# Remodelling a two-helix face against a Corynebacterium endonuclease-domain protein

The target is an endonuclease domain-containing protein from Corynebacterium, and the binder is a 63-residue minibinder. The structures and the binding outcomes below were all computed from modelled interfaces; nothing was measured, so whether any of these designs really binds is unknown.

Target sequence: MRATNPARTCLEIARLHGFPDGLVATDSALRRHDVTTYDLREELAKMQRTRGQATMRKVIEHAYGGSESPYESNLRALIIERFSQVKIEPQKPLLGKYRADLCLDGWLVLEVDGDAKYDGTYGEAPAHVIKRQIKRQRALENRGYVVLRFGPSDLKAPDEVLRIIASHLGKRMGNVA

Starting design: MSERLRRLLRRRPAARRAYDASVRAFFSGGMDAWVDSLDDYGLTAAELQVVYDGYQEVVREYA

The predicted pose of the binder on its target:
């Protein structure tokens, strides 16, 4: 079962292991309904003399129970830390029938593999999975979105992922200037 | 390009053809035709995933 209450566990992960690990754990706990935001705030209030206050507050501020995988949460945390002026919309509905894992500044869609095989495509014909993904990507692109897809191995090199994202954000900024 | 993709392309001519076709389709159009032909290459699920990951790397770089 649990060794401590779930809210305390989330905040301890945040203060001891940093913001990304804390956010991944807390998003998961919110999704599983193991904690509420209220539980997290009440627990933080009991931890006034504990190091890592800023990190724990930041996790509570950014935690989101709609995140569907640890990879999605991890990428979102990295973007929060790297890009202070970017609007981040997790699980953004698009075109009435799609939902982006993340949408940055209203136009840059980020899709994170890892759990994409769950939707009944696990162990099935991969051509059908690929066809669906391409159709969706083209539909979004035809409406002016840029769509970038990352897999679990790509996320093992987070600096490269962030550099790619920064490059795309920079192209749009350069055009404005 | 990933080492996994490089090794696959060296040992499997069918994977080379599938990957090269994906790159041509990205730059010149014809992604629907490429998708419709995927079963014709005779790739395993794992091999096709490596090719598709390579295609997504091109998209990330050139989109």
């Amino acid at each position: 079962m649990r060794a401590t209450n779930p809210a305390r566990t989330c905040l301890e992960i945040a203060r001891l292991h940093g913001f990304p690990d804390g956010l991944v754990a807390t998003d998961s706990a919110l999704r599983r309904h193991d904690v509420t935001t209220y539980d997290l705030r009440e627990e933080l209030a009991k931890m006034q003399r504990t190091r890592g206050q800023a990190t724990m507050r930041k996790v509570i501020e950014h935690a989101y129970g709609g995140s569907e995988s640890p990879y999605e949460s991890n990428l979102r945390a990295l973007i929060i830390e790297r890009f202070s002026q970017v609007k981040i919309e997790p699980q953004k509905p698009l075109l009435g029938k799609y939902r982006a894992d993340l949408c940055l500044d209203g136009w840059l869609v980020l899709e994170v593999d890892g759990d994409a095989k769950y939707d009944g495509t696990y162990g099935e014909a991969p051509a059908h999975v690929i066809k669906r993904q391409i159709k969706r990507q083209r539909a979004l692109e035809n409406r002016g979105y840029v769509v970038l897809r990352f897999g679990p191995s790509d996320l093992k090199a987070p600096d490269e992922v962030l550099r790619i994202i920064a490059s795309h954000l920079g192209k749009r900024m350069g055009n404005v200037a | 390009m990933s080492e996994r993709l490089r090794r696959l392309l060296r040992r499997r001519p069918a994977a080379r053809r599938a990957y090269d076709a994906s790159v041509r389709a990205f730059f010149s159009g014809g992604m629907d035709a490429w998708v419709d032909s995927l079963d014709d290459y005779g790739l395993t699920a794992a091999e096709l995933q490596v090719v598709y990951d390579g295609y997504q790397e091109v998209v990330r770089e050139y989109a």

The starting design was modelled with its third and fourth helices against the target. From helix 3, the binder's Met31, Trp34 and Val35 packed on the target's Ile134, with Val35 also touching Lys131, while Leu38 sat on Ala127 and Ile130. From helix 4, Ala45 met Pro126, and Leu48 covered Pro126, Ala127 and Ile130. Tyr52 packed on Ile130, Gln133 and Ile134 and hydrogen-bonded to Gln133. Gln56 hydrogen-bonded to Gln137 and packed on Arg149.

Near the end of helix 4, Arg60 packed on Leu148, Phe150 and Ile164. Its side chain formed a salt bridge with Asp154 and a hydrogen bond to the backbone of Arg149, while its own backbone hydrogen-bonded to His168. One awkward spot was the binder's Asp53, which lay close to the target's Asp113, a like charge.

Each mutant below was built on the reference, meaning the best design up to that point.

## Val35 to leucine, Arg60 to isoleucine

With leucine in place of Val35 and isoleucine in place of Arg60, the mutant was predicted to weaken binding greatly, so the starting design stayed the reference. Val35 had packed on Lys131 and Ile134, and Arg60 had held Asp154. The model settled on no reliable placement for the mutant, so its new contacts can't be described. Isoleucine has no charge to offer Asp154, which probably hurt, though the two edits were not separated.

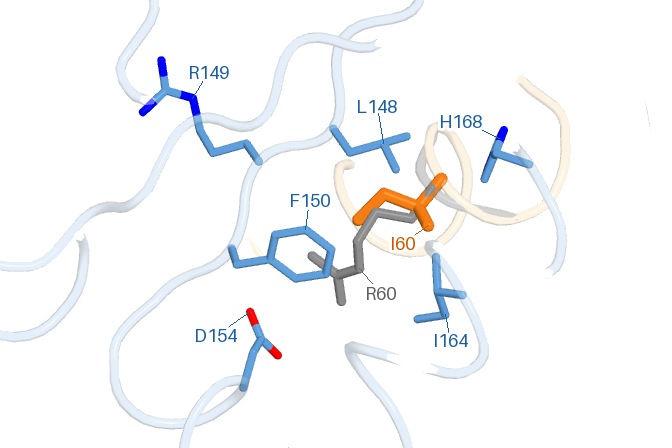
Isoleucine in place of Arg60, laid onto the earlier design's pose, near the target's Leu148, Arg149, Phe150, Asp154, Ile164 and His168; old side chain gray, new one orange, target residues blue. Each close-up shows one of several predicted models, with close polar atoms joined by dashes; only those that persist from model to model count as bonds in the text.

## Gln56 to tyrosine, Ala63 to aspartate

This mutant carried tyrosine in place of Gln56 and aspartate in place of Ala63, and predicted binding was reduced. The reference was kept. Gln56 had hydrogen-bonded to the target's Gln137 and packed on Arg149; Ala63, in the loop after helix 4, had only grazed Val146, His168 and Lys171. The mutant's interface could not be modelled with confidence. One possible reason is that tyrosine's bulky ring replaced an amide that had suited Gln137.

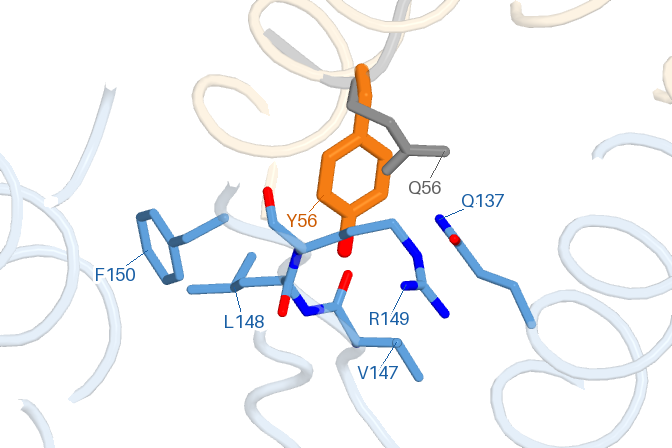
Tyrosine in place of Gln56, laid onto the earlier design's pose, near the target's Gln137, Val147, Leu148, Arg149 and Phe150.

## Tyr52 to methionine, Val59 to isoleucine

Methionine in place of Tyr52, combined with isoleucine in place of Val59, was computed to be unfavorable, and the reference did not change. Tyr52 had packed on Ile130, Gln133 and Ile134 while hydrogen-bonding to Gln133. Val59 had made only slight contact with Gln137, Glu141 and Val147. Methionine is greasy enough for the isoleucines but has no hydroxyl, a likely loss beside Gln133. No dependable model showed what replaced the old contacts.

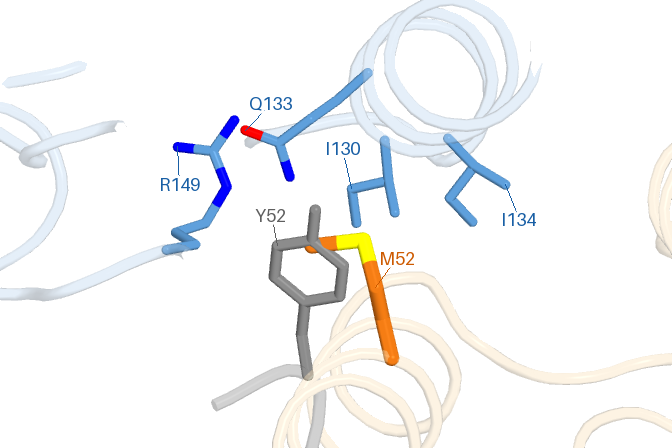
Methionine in place of Tyr52, near the target's Ile130, Gln133, Ile134 and Arg149.

## Arg60 to leucine, Ala63 to tryptophan

Here leucine stood in place of Arg60 and tryptophan in place of Ala63. Predicted binding was sharply reduced, leaving the reference as it was. Arg60 had combined packing on Leu148, Phe150 and Ile164 with its salt bridge to Asp154. Leucine could in principle keep some of the packing but not the charge, which may be why the pair failed. The contribution of the large tryptophan at the lightly used position 63 is unclear, since the modelled pose was unreliable.

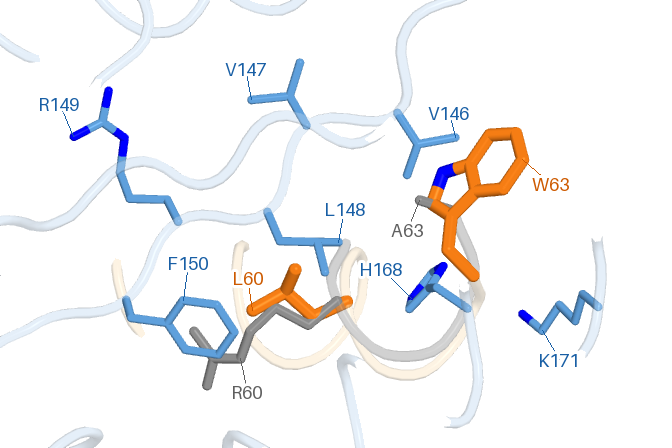
Leucine in place of Arg60 and tryptophan in place of Ala63, laid onto the earlier design's pose, near the target's Val146, Val147, Leu148, Arg149, Phe150, His168 and Lys171.

## Gln56 to serine, Arg60 to isoleucine

Serine in place of Gln56 and isoleucine in place of Arg60 were together predicted to weaken binding by a large margin. The starting design remained the reference. The edits touched two neighboring polar anchors: Gln56 at the target's Gln137, and Arg60 at Asp154 and the Arg149 backbone. Serine is much shorter than glutamine, and isoleucine is uncharged, so both anchors were plausibly weakened. The model gave no trustworthy arrangement to confirm this.

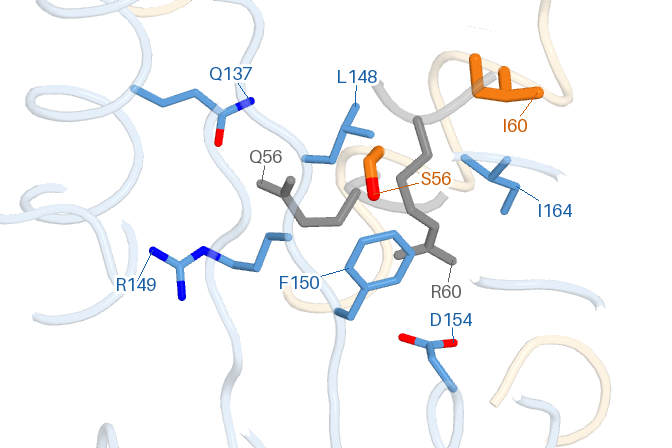
Isoleucine in place of Arg60 and serine in place of Gln56, laid onto the earlier design's pose, near the target's Gln137, Leu148, Arg149, Phe150, Asp154 and Ile164.

## Leu38 to threonine, Glu61 to glutamine

With threonine in place of Leu38 and glutamine in place of Glu61, the mutant was computed to be strongly unfavorable and was not carried forward. Leu38 had packed on the target's Ala127 and Ile130, whereas Glu61 had only brushed Lys171. Threonine is smaller and more polar than leucine, a poor exchange against a greasy patch, and that is the likelier source of the damage. The pair was never split, and its binding pose stayed uncertain.

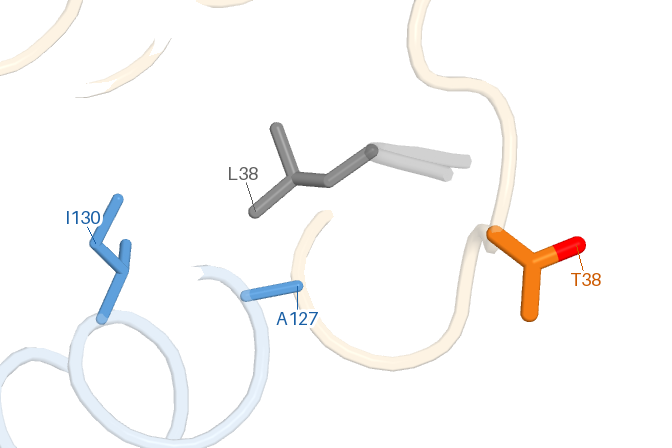
Threonine in place of Leu38, laid onto the earlier design's pose, near the target's Ala127 and Ile130.

## Tyr52 to phenylalanine, Arg60 to glutamine

Phenylalanine replaced Tyr52 and glutamine replaced Arg60 in this mutant, and predicted binding fell far below that of the reference, which was retained. Phenylalanine keeps tyrosine's ring but lacks the hydroxyl that could serve Gln133. Glutamine is polar but neutral, so it could not restore the salt bridge with Asp154. Either loss might matter; without a credible pose, the result can't be divided between them.

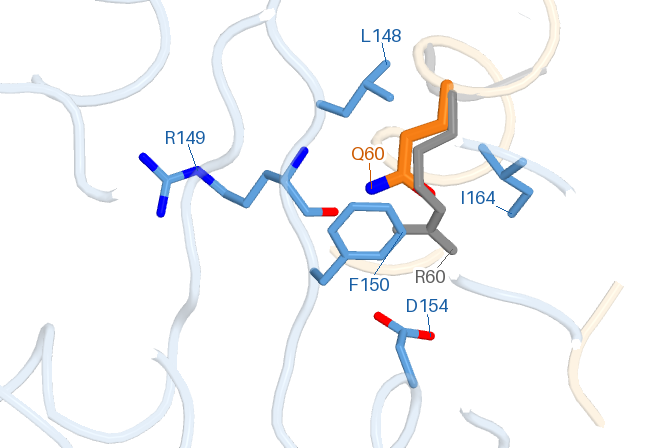
Glutamine in place of Arg60, laid onto the earlier design's pose, near the target's Leu148, Arg149, Phe150, Asp154 and Ile164.

## Leu38 to alanine, Leu48 to valine

Alanine in place of Leu38 and valine in place of Leu48 were predicted to weaken binding severely, and the reference stood. These leucines, one on each helix, had both packed on Ala127 and Ile130, with Leu48 also reaching Pro126. Both replacements are nonpolar but smaller, so the probable problem was lost bulk rather than wrong polarity. The new interface itself was not confidently resolved.

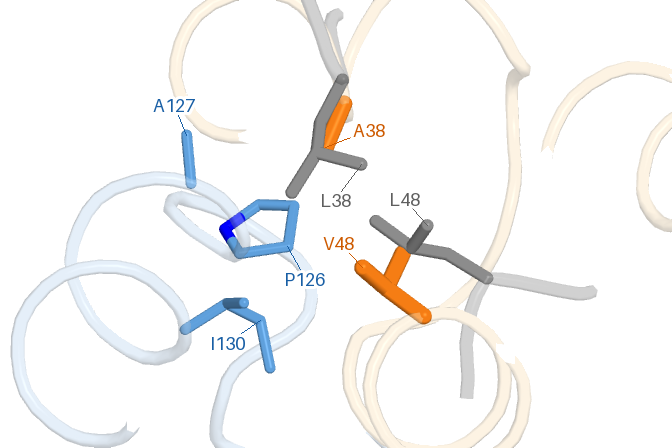
Valine in place of Leu48 and alanine in place of Leu38, near the target's Pro126, Ala127 and Ile130.

## Val59 to leucine, Arg60 to serine

For leucine in place of Val59 with serine in place of Arg60, predicted binding was much reduced; the reference was unchanged. Val59 had touched Gln137, Glu141 and Val147 only lightly, while Arg60 had been heavily engaged. Serine is short and neutral, so it probably gave up both the packing and the charge pairing with Asp154. What the larger side chain at 59 did remains unknown, as no firm pose emerged.

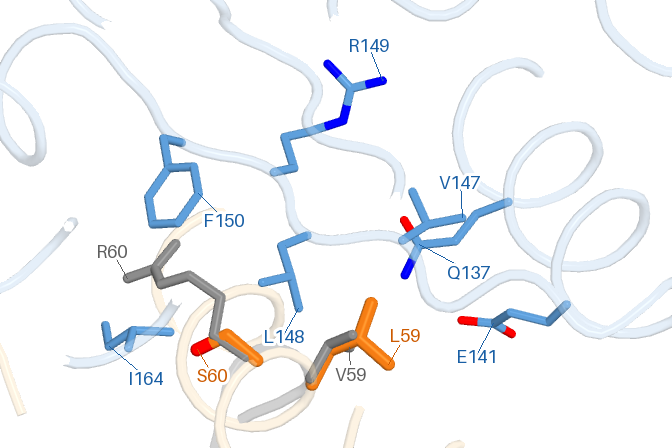
Serine in place of Arg60 and leucine in place of Val59, laid onto the earlier design's pose, near the target's Gln137, Glu141, Val147, Leu148, Arg149, Phe150 and Ile164.

## Leu38 to valine, Leu48 to serine

Valine in place of Leu38 and serine in place of Leu48 gave a mutant computed to be highly unfavorable, so work continued from the same reference. The patch involved was again the target's Pro126, Ala127 and Ile130. Valine trims the nonpolar surface, and serine replaces it with something small and polar; both changes would be expected to leave this patch less well covered. The modelled complex was too uncertain to show how it responded.

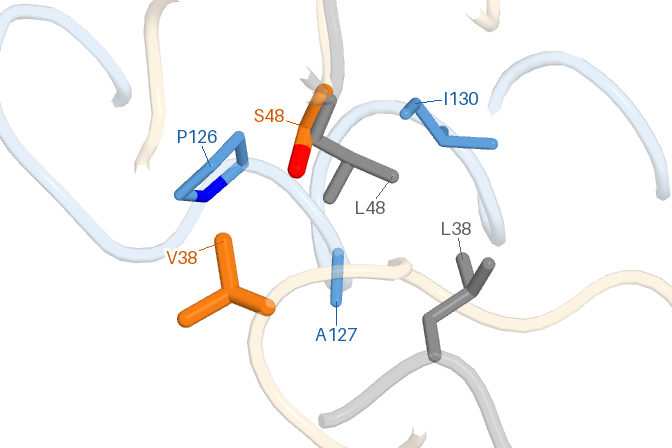
Serine in place of Leu48 and valine in place of Leu38, laid onto the earlier design's pose, near the target's Pro126, Ala127 and Ile130.

## Leu38 to tyrosine, Gln56 to histidine

This mutant had tyrosine in place of Leu38 and histidine in place of Gln56, and it was predicted to bind far more weakly. The reference held. Tyrosine is larger than leucine and carries a polar hydroxyl, so it may have suited the Ala127 and Ile130 patch badly. Histidine also removed the amide that had faced Gln137. With both edits present and no reliable pose, neither can be blamed alone.

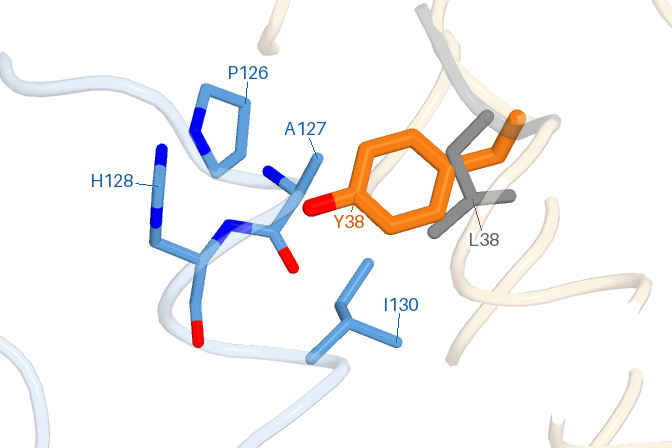
Tyrosine in place of Leu38, laid onto the earlier design's pose, near the target's Pro126, Ala127, His128 and Ile130.

## Leu48 to isoleucine, Arg60 to methionine

Isoleucine in place of Leu48 plus methionine in place of Arg60 sharply reduced predicted binding, and the reference was kept. Isoleucine is as greasy as leucine but differently shaped, so its effect on the Pro126, Ala127 and Ile130 contacts is hard to judge. Methionine is long and flexible but uncharged, making the lost pairing with Asp154 the simpler explanation. The model offered no clear interface to test it.

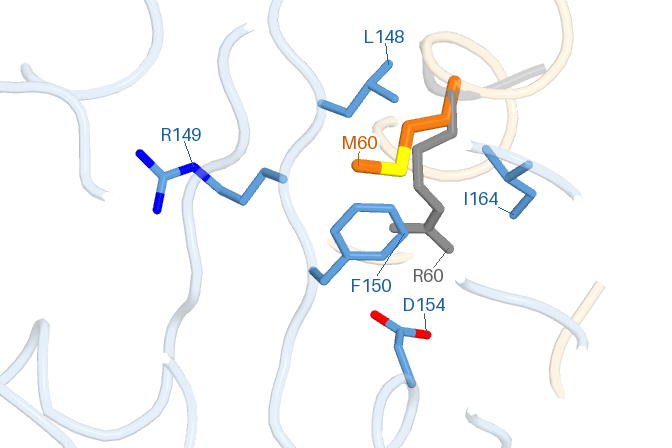
Methionine in place of Arg60, laid onto the earlier design's pose, near the target's Leu148, Arg149, Phe150, Asp154 and Ile164.

## Arg60 to tryptophan, Glu61 to aspartate

Tryptophan took the place of Arg60 and aspartate that of Glu61; together they were predicted to weaken binding greatly. The starting design was still the reference. Tryptophan offers a broad surface for Leu148, Phe150 and Ile164 but no positive charge for Asp154, which plausibly cost more than the added surface returned. Aspartate kept the negative charge at 61, where contact with Lys171 had been slight. The mutant's pose was not dependable.

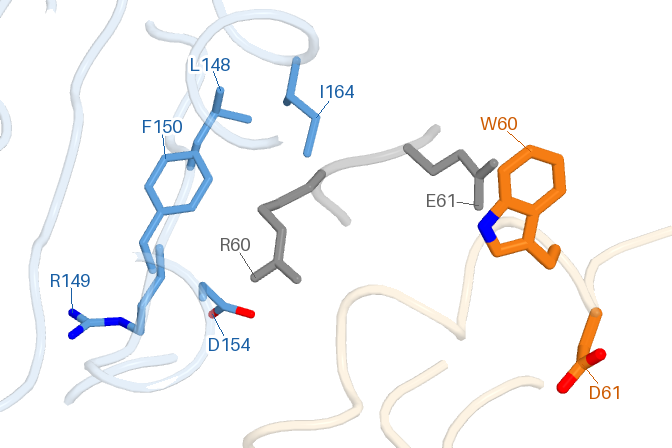
Tryptophan in place of Arg60 and aspartate in place of Glu61, laid onto the earlier design's pose, near the target's Leu148, Arg149, Phe150, Asp154 and Ile164.

## Val35 to leucine, Gln56 to asparagine

With leucine in place of Val35 and asparagine in place of Gln56, predicted binding was greatly improved, and this mutant became the reference. Leu35 packed on Ile134 and Lys135, where Val35 had touched Lys131 and Ile134. Asn56 retained both the hydrogen bond to Gln137 and the packing on Arg149, perhaps because it keeps glutamine's amide on a shorter side chain. Elsewhere, Ala45 gained contact with Ala127, and Tyr52 moved its hydrogen bond from Gln133 to Gln137. The gain belongs to the pair.

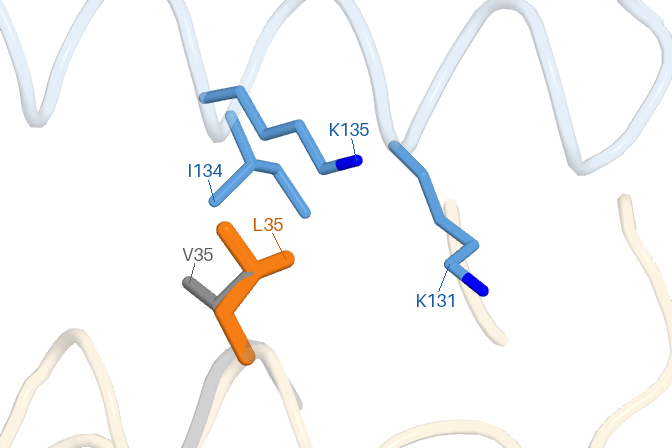
Leucine in place of Val35, with the old binder laid onto the new pose, near the target's Lys131, Ile134 and Lys135.

## Leu35 to valine, Ala46 to valine

Valine in place of Leu35, restoring the original residue, and valine in place of Ala46 were computed to be favorable together, so the mutant became the new reference. Val35 now packed on Ile134, Lys135 and Arg138. Val46 made only slight contact with Gly123, as Ala46 had with Glu124. Leu38 gained packing on Ile134 while Trp34 lost it. These modest exchanges don't clearly explain the improvement.

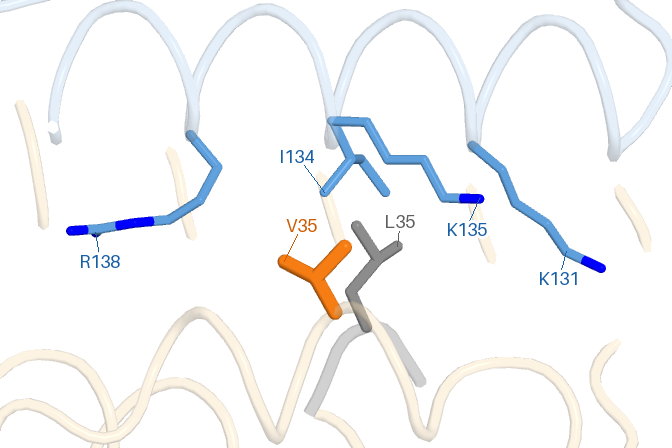
Valine in place of Leu35, near the target's Lys131, Ile134, Lys135 and Arg138.

## Tyr52 to leucine, Val59 to isoleucine

Leucine in place of Tyr52 and isoleucine in place of Val59 were predicted to weaken binding by a wide margin; the reference stayed put. By this stage Tyr52 packed on Gln133, Ile134, Gln137 and Arg149 and hydrogen-bonded to Gln137. Leucine is nonpolar and has no hydroxyl, so losing that polar contact is a reasonable suspect. Val59 had been only a light contact, and the mutant's own arrangement was unclear.

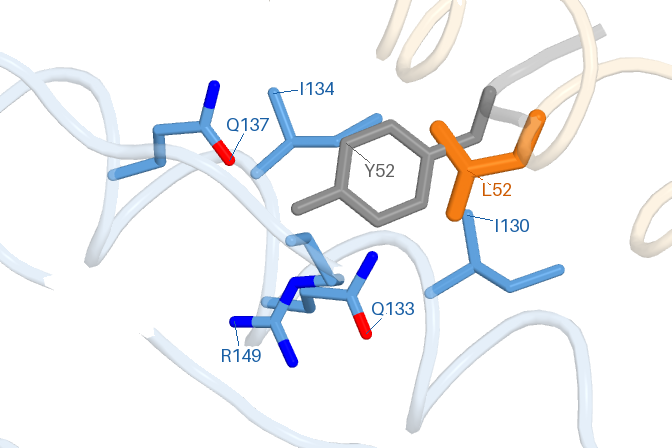
Leucine in place of Tyr52, near the target's Ile130, Gln133, Ile134, Gln137 and Arg149.

## Ala45 to aspartate, Val46 to glutamate

Aspartate in place of Ala45 and glutamate in place of Val46 improved predicted binding, and the mutant was carried forward as the reference. Asp45 still packed on Pro126 and Ala127, and its side chain added a hydrogen bond to the backbone of Ala127, a polar contact alanine could not make. Glu46 lightly touched Tyr122 and Gly123. Tyr55 gained packing on Gln137 and a hydrogen bond to Arg138, though Leu38 lost Ile134 and Arg60 lost Leu148. The new Asp45 bond may have helped, but the edits were not tested apart.

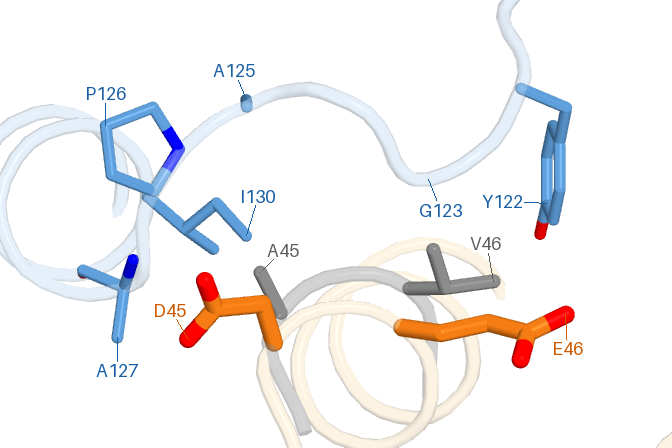
Aspartate in place of Ala45 and glutamate in place of Val46, near the target's Tyr122, Gly123, Ala125, Pro126, Ala127 and Ile130.

## Asn56 to leucine, Arg60 to tryptophan

The next mutant placed leucine at Asn56 and tryptophan at Arg60, and was computed to be markedly unfavorable. The reference was retained. Asn56 had been hydrogen-bonded to Gln137, and Arg60 still paired with Asp154. Leucine cannot hydrogen-bond through its side chain, and tryptophan cannot supply the positive charge, so both polar links were probably lost. No convincing pose was available to check.

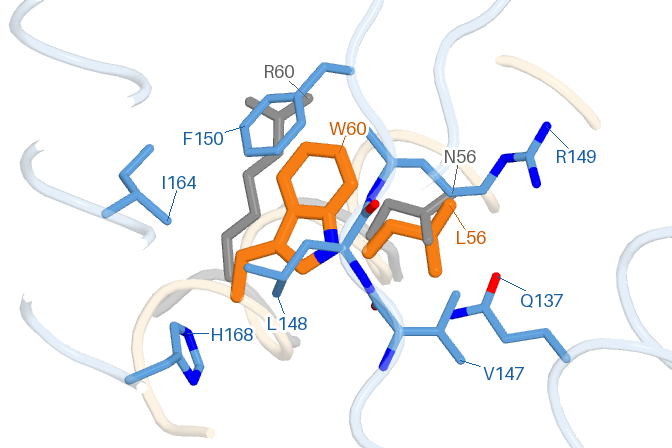
Tryptophan in place of Arg60 and leucine in place of Asn56, laid onto the earlier design's pose, near the target's Gln137, Val147, Leu148, Arg149, Phe150, Ile164 and His168.

## Met31 to serine, Glu46 to tyrosine

Serine in place of Met31 and tyrosine in place of Glu46 left predicted binding essentially unchanged, so the reference was not replaced. Met31 had packed on Arg138; Ser31 instead hydrogen-bonded to it through its backbone. Tyr46 packed on Tyr122 and Gly123, which Glu46 had barely reached. Against those gains, Val35 lost Ile134 and Tyr55 lost Gln137, so the exchanges may have roughly balanced.

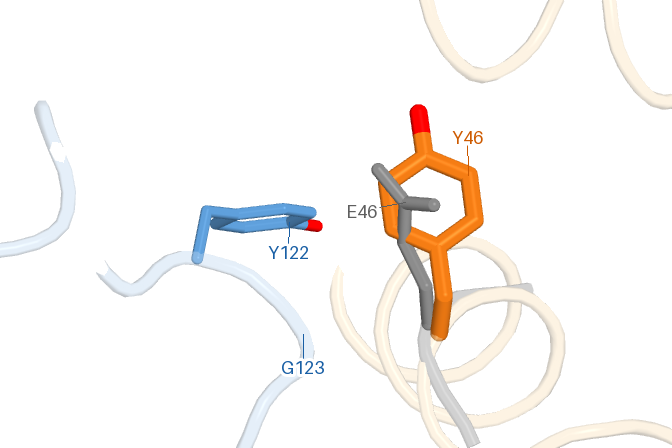
Tyrosine in place of Glu46, near the target's Tyr122 and Gly123.

## The best design and what this target wants

The best design overall was the mutant that introduced Asp45 and Glu46, which also carried Asn56 and the original Val35.

Final design: MSERLRRLLRRRPAARRAYDASVRAFFSGGMDAWVDSLDDYGLTDEELQVVYDGYNEVVREYA

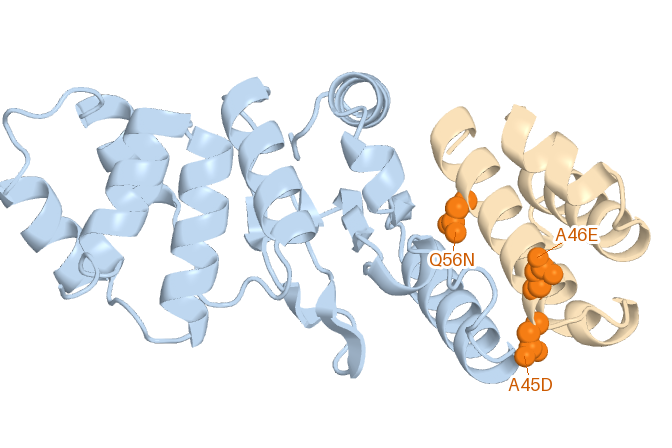
The whole final complex, with the target pale blue, the binder pale orange, and the side chains that differ from the start shown as orange spheres.

It was predicted to bind far better than the starting design. In its model, the binder's Asp53 formed a salt bridge with the target's Lys117, and Asp32 and Asp39 paired with Arg138 and Lys131, so acidic side chains were well placed along this basic stretch.

The predictions favored arginine at 60, where the target offers Asp154 beside the nonpolar Phe150 and Ile164. Every neutral replacement tried there did far worse, although always alongside another edit. They also favored leucine at 38 and 48 against Ala127 and Ile130. Smaller, polar or bulkier substitutes at 38 failed, as did valine, serine and isoleucine at 48, again only in pairs.

Position 52 appeared to want tyrosine, which combines an aromatic ring with a hydroxyl near Gln133 and Gln137; methionine, phenylalanine and leucine all accompanied losses. At 56, a side-chain amide looked best, with asparagine in the improved designs, while tyrosine, serine, histidine and leucine appeared only in weaker ones. Aspartate at 45 was promising for its bond to the Ala127 backbone, but its benefit was never isolated from that of Glu46.

Positions 35 and 46 looked more tolerant: valine and leucine both appeared at 35 in improved designs, and glutamate and tyrosine at 46 ended about level, the latter alongside serine at 31. Edits at 59, 61 and 63 came only with losses, but their partners leave their own effects unsettled. For a new binder, the predictions favor keeping the leucine patch and the Arg60 charge intact, preserving the polar groups at 52 and 56, and exploring first at the helix 4 start.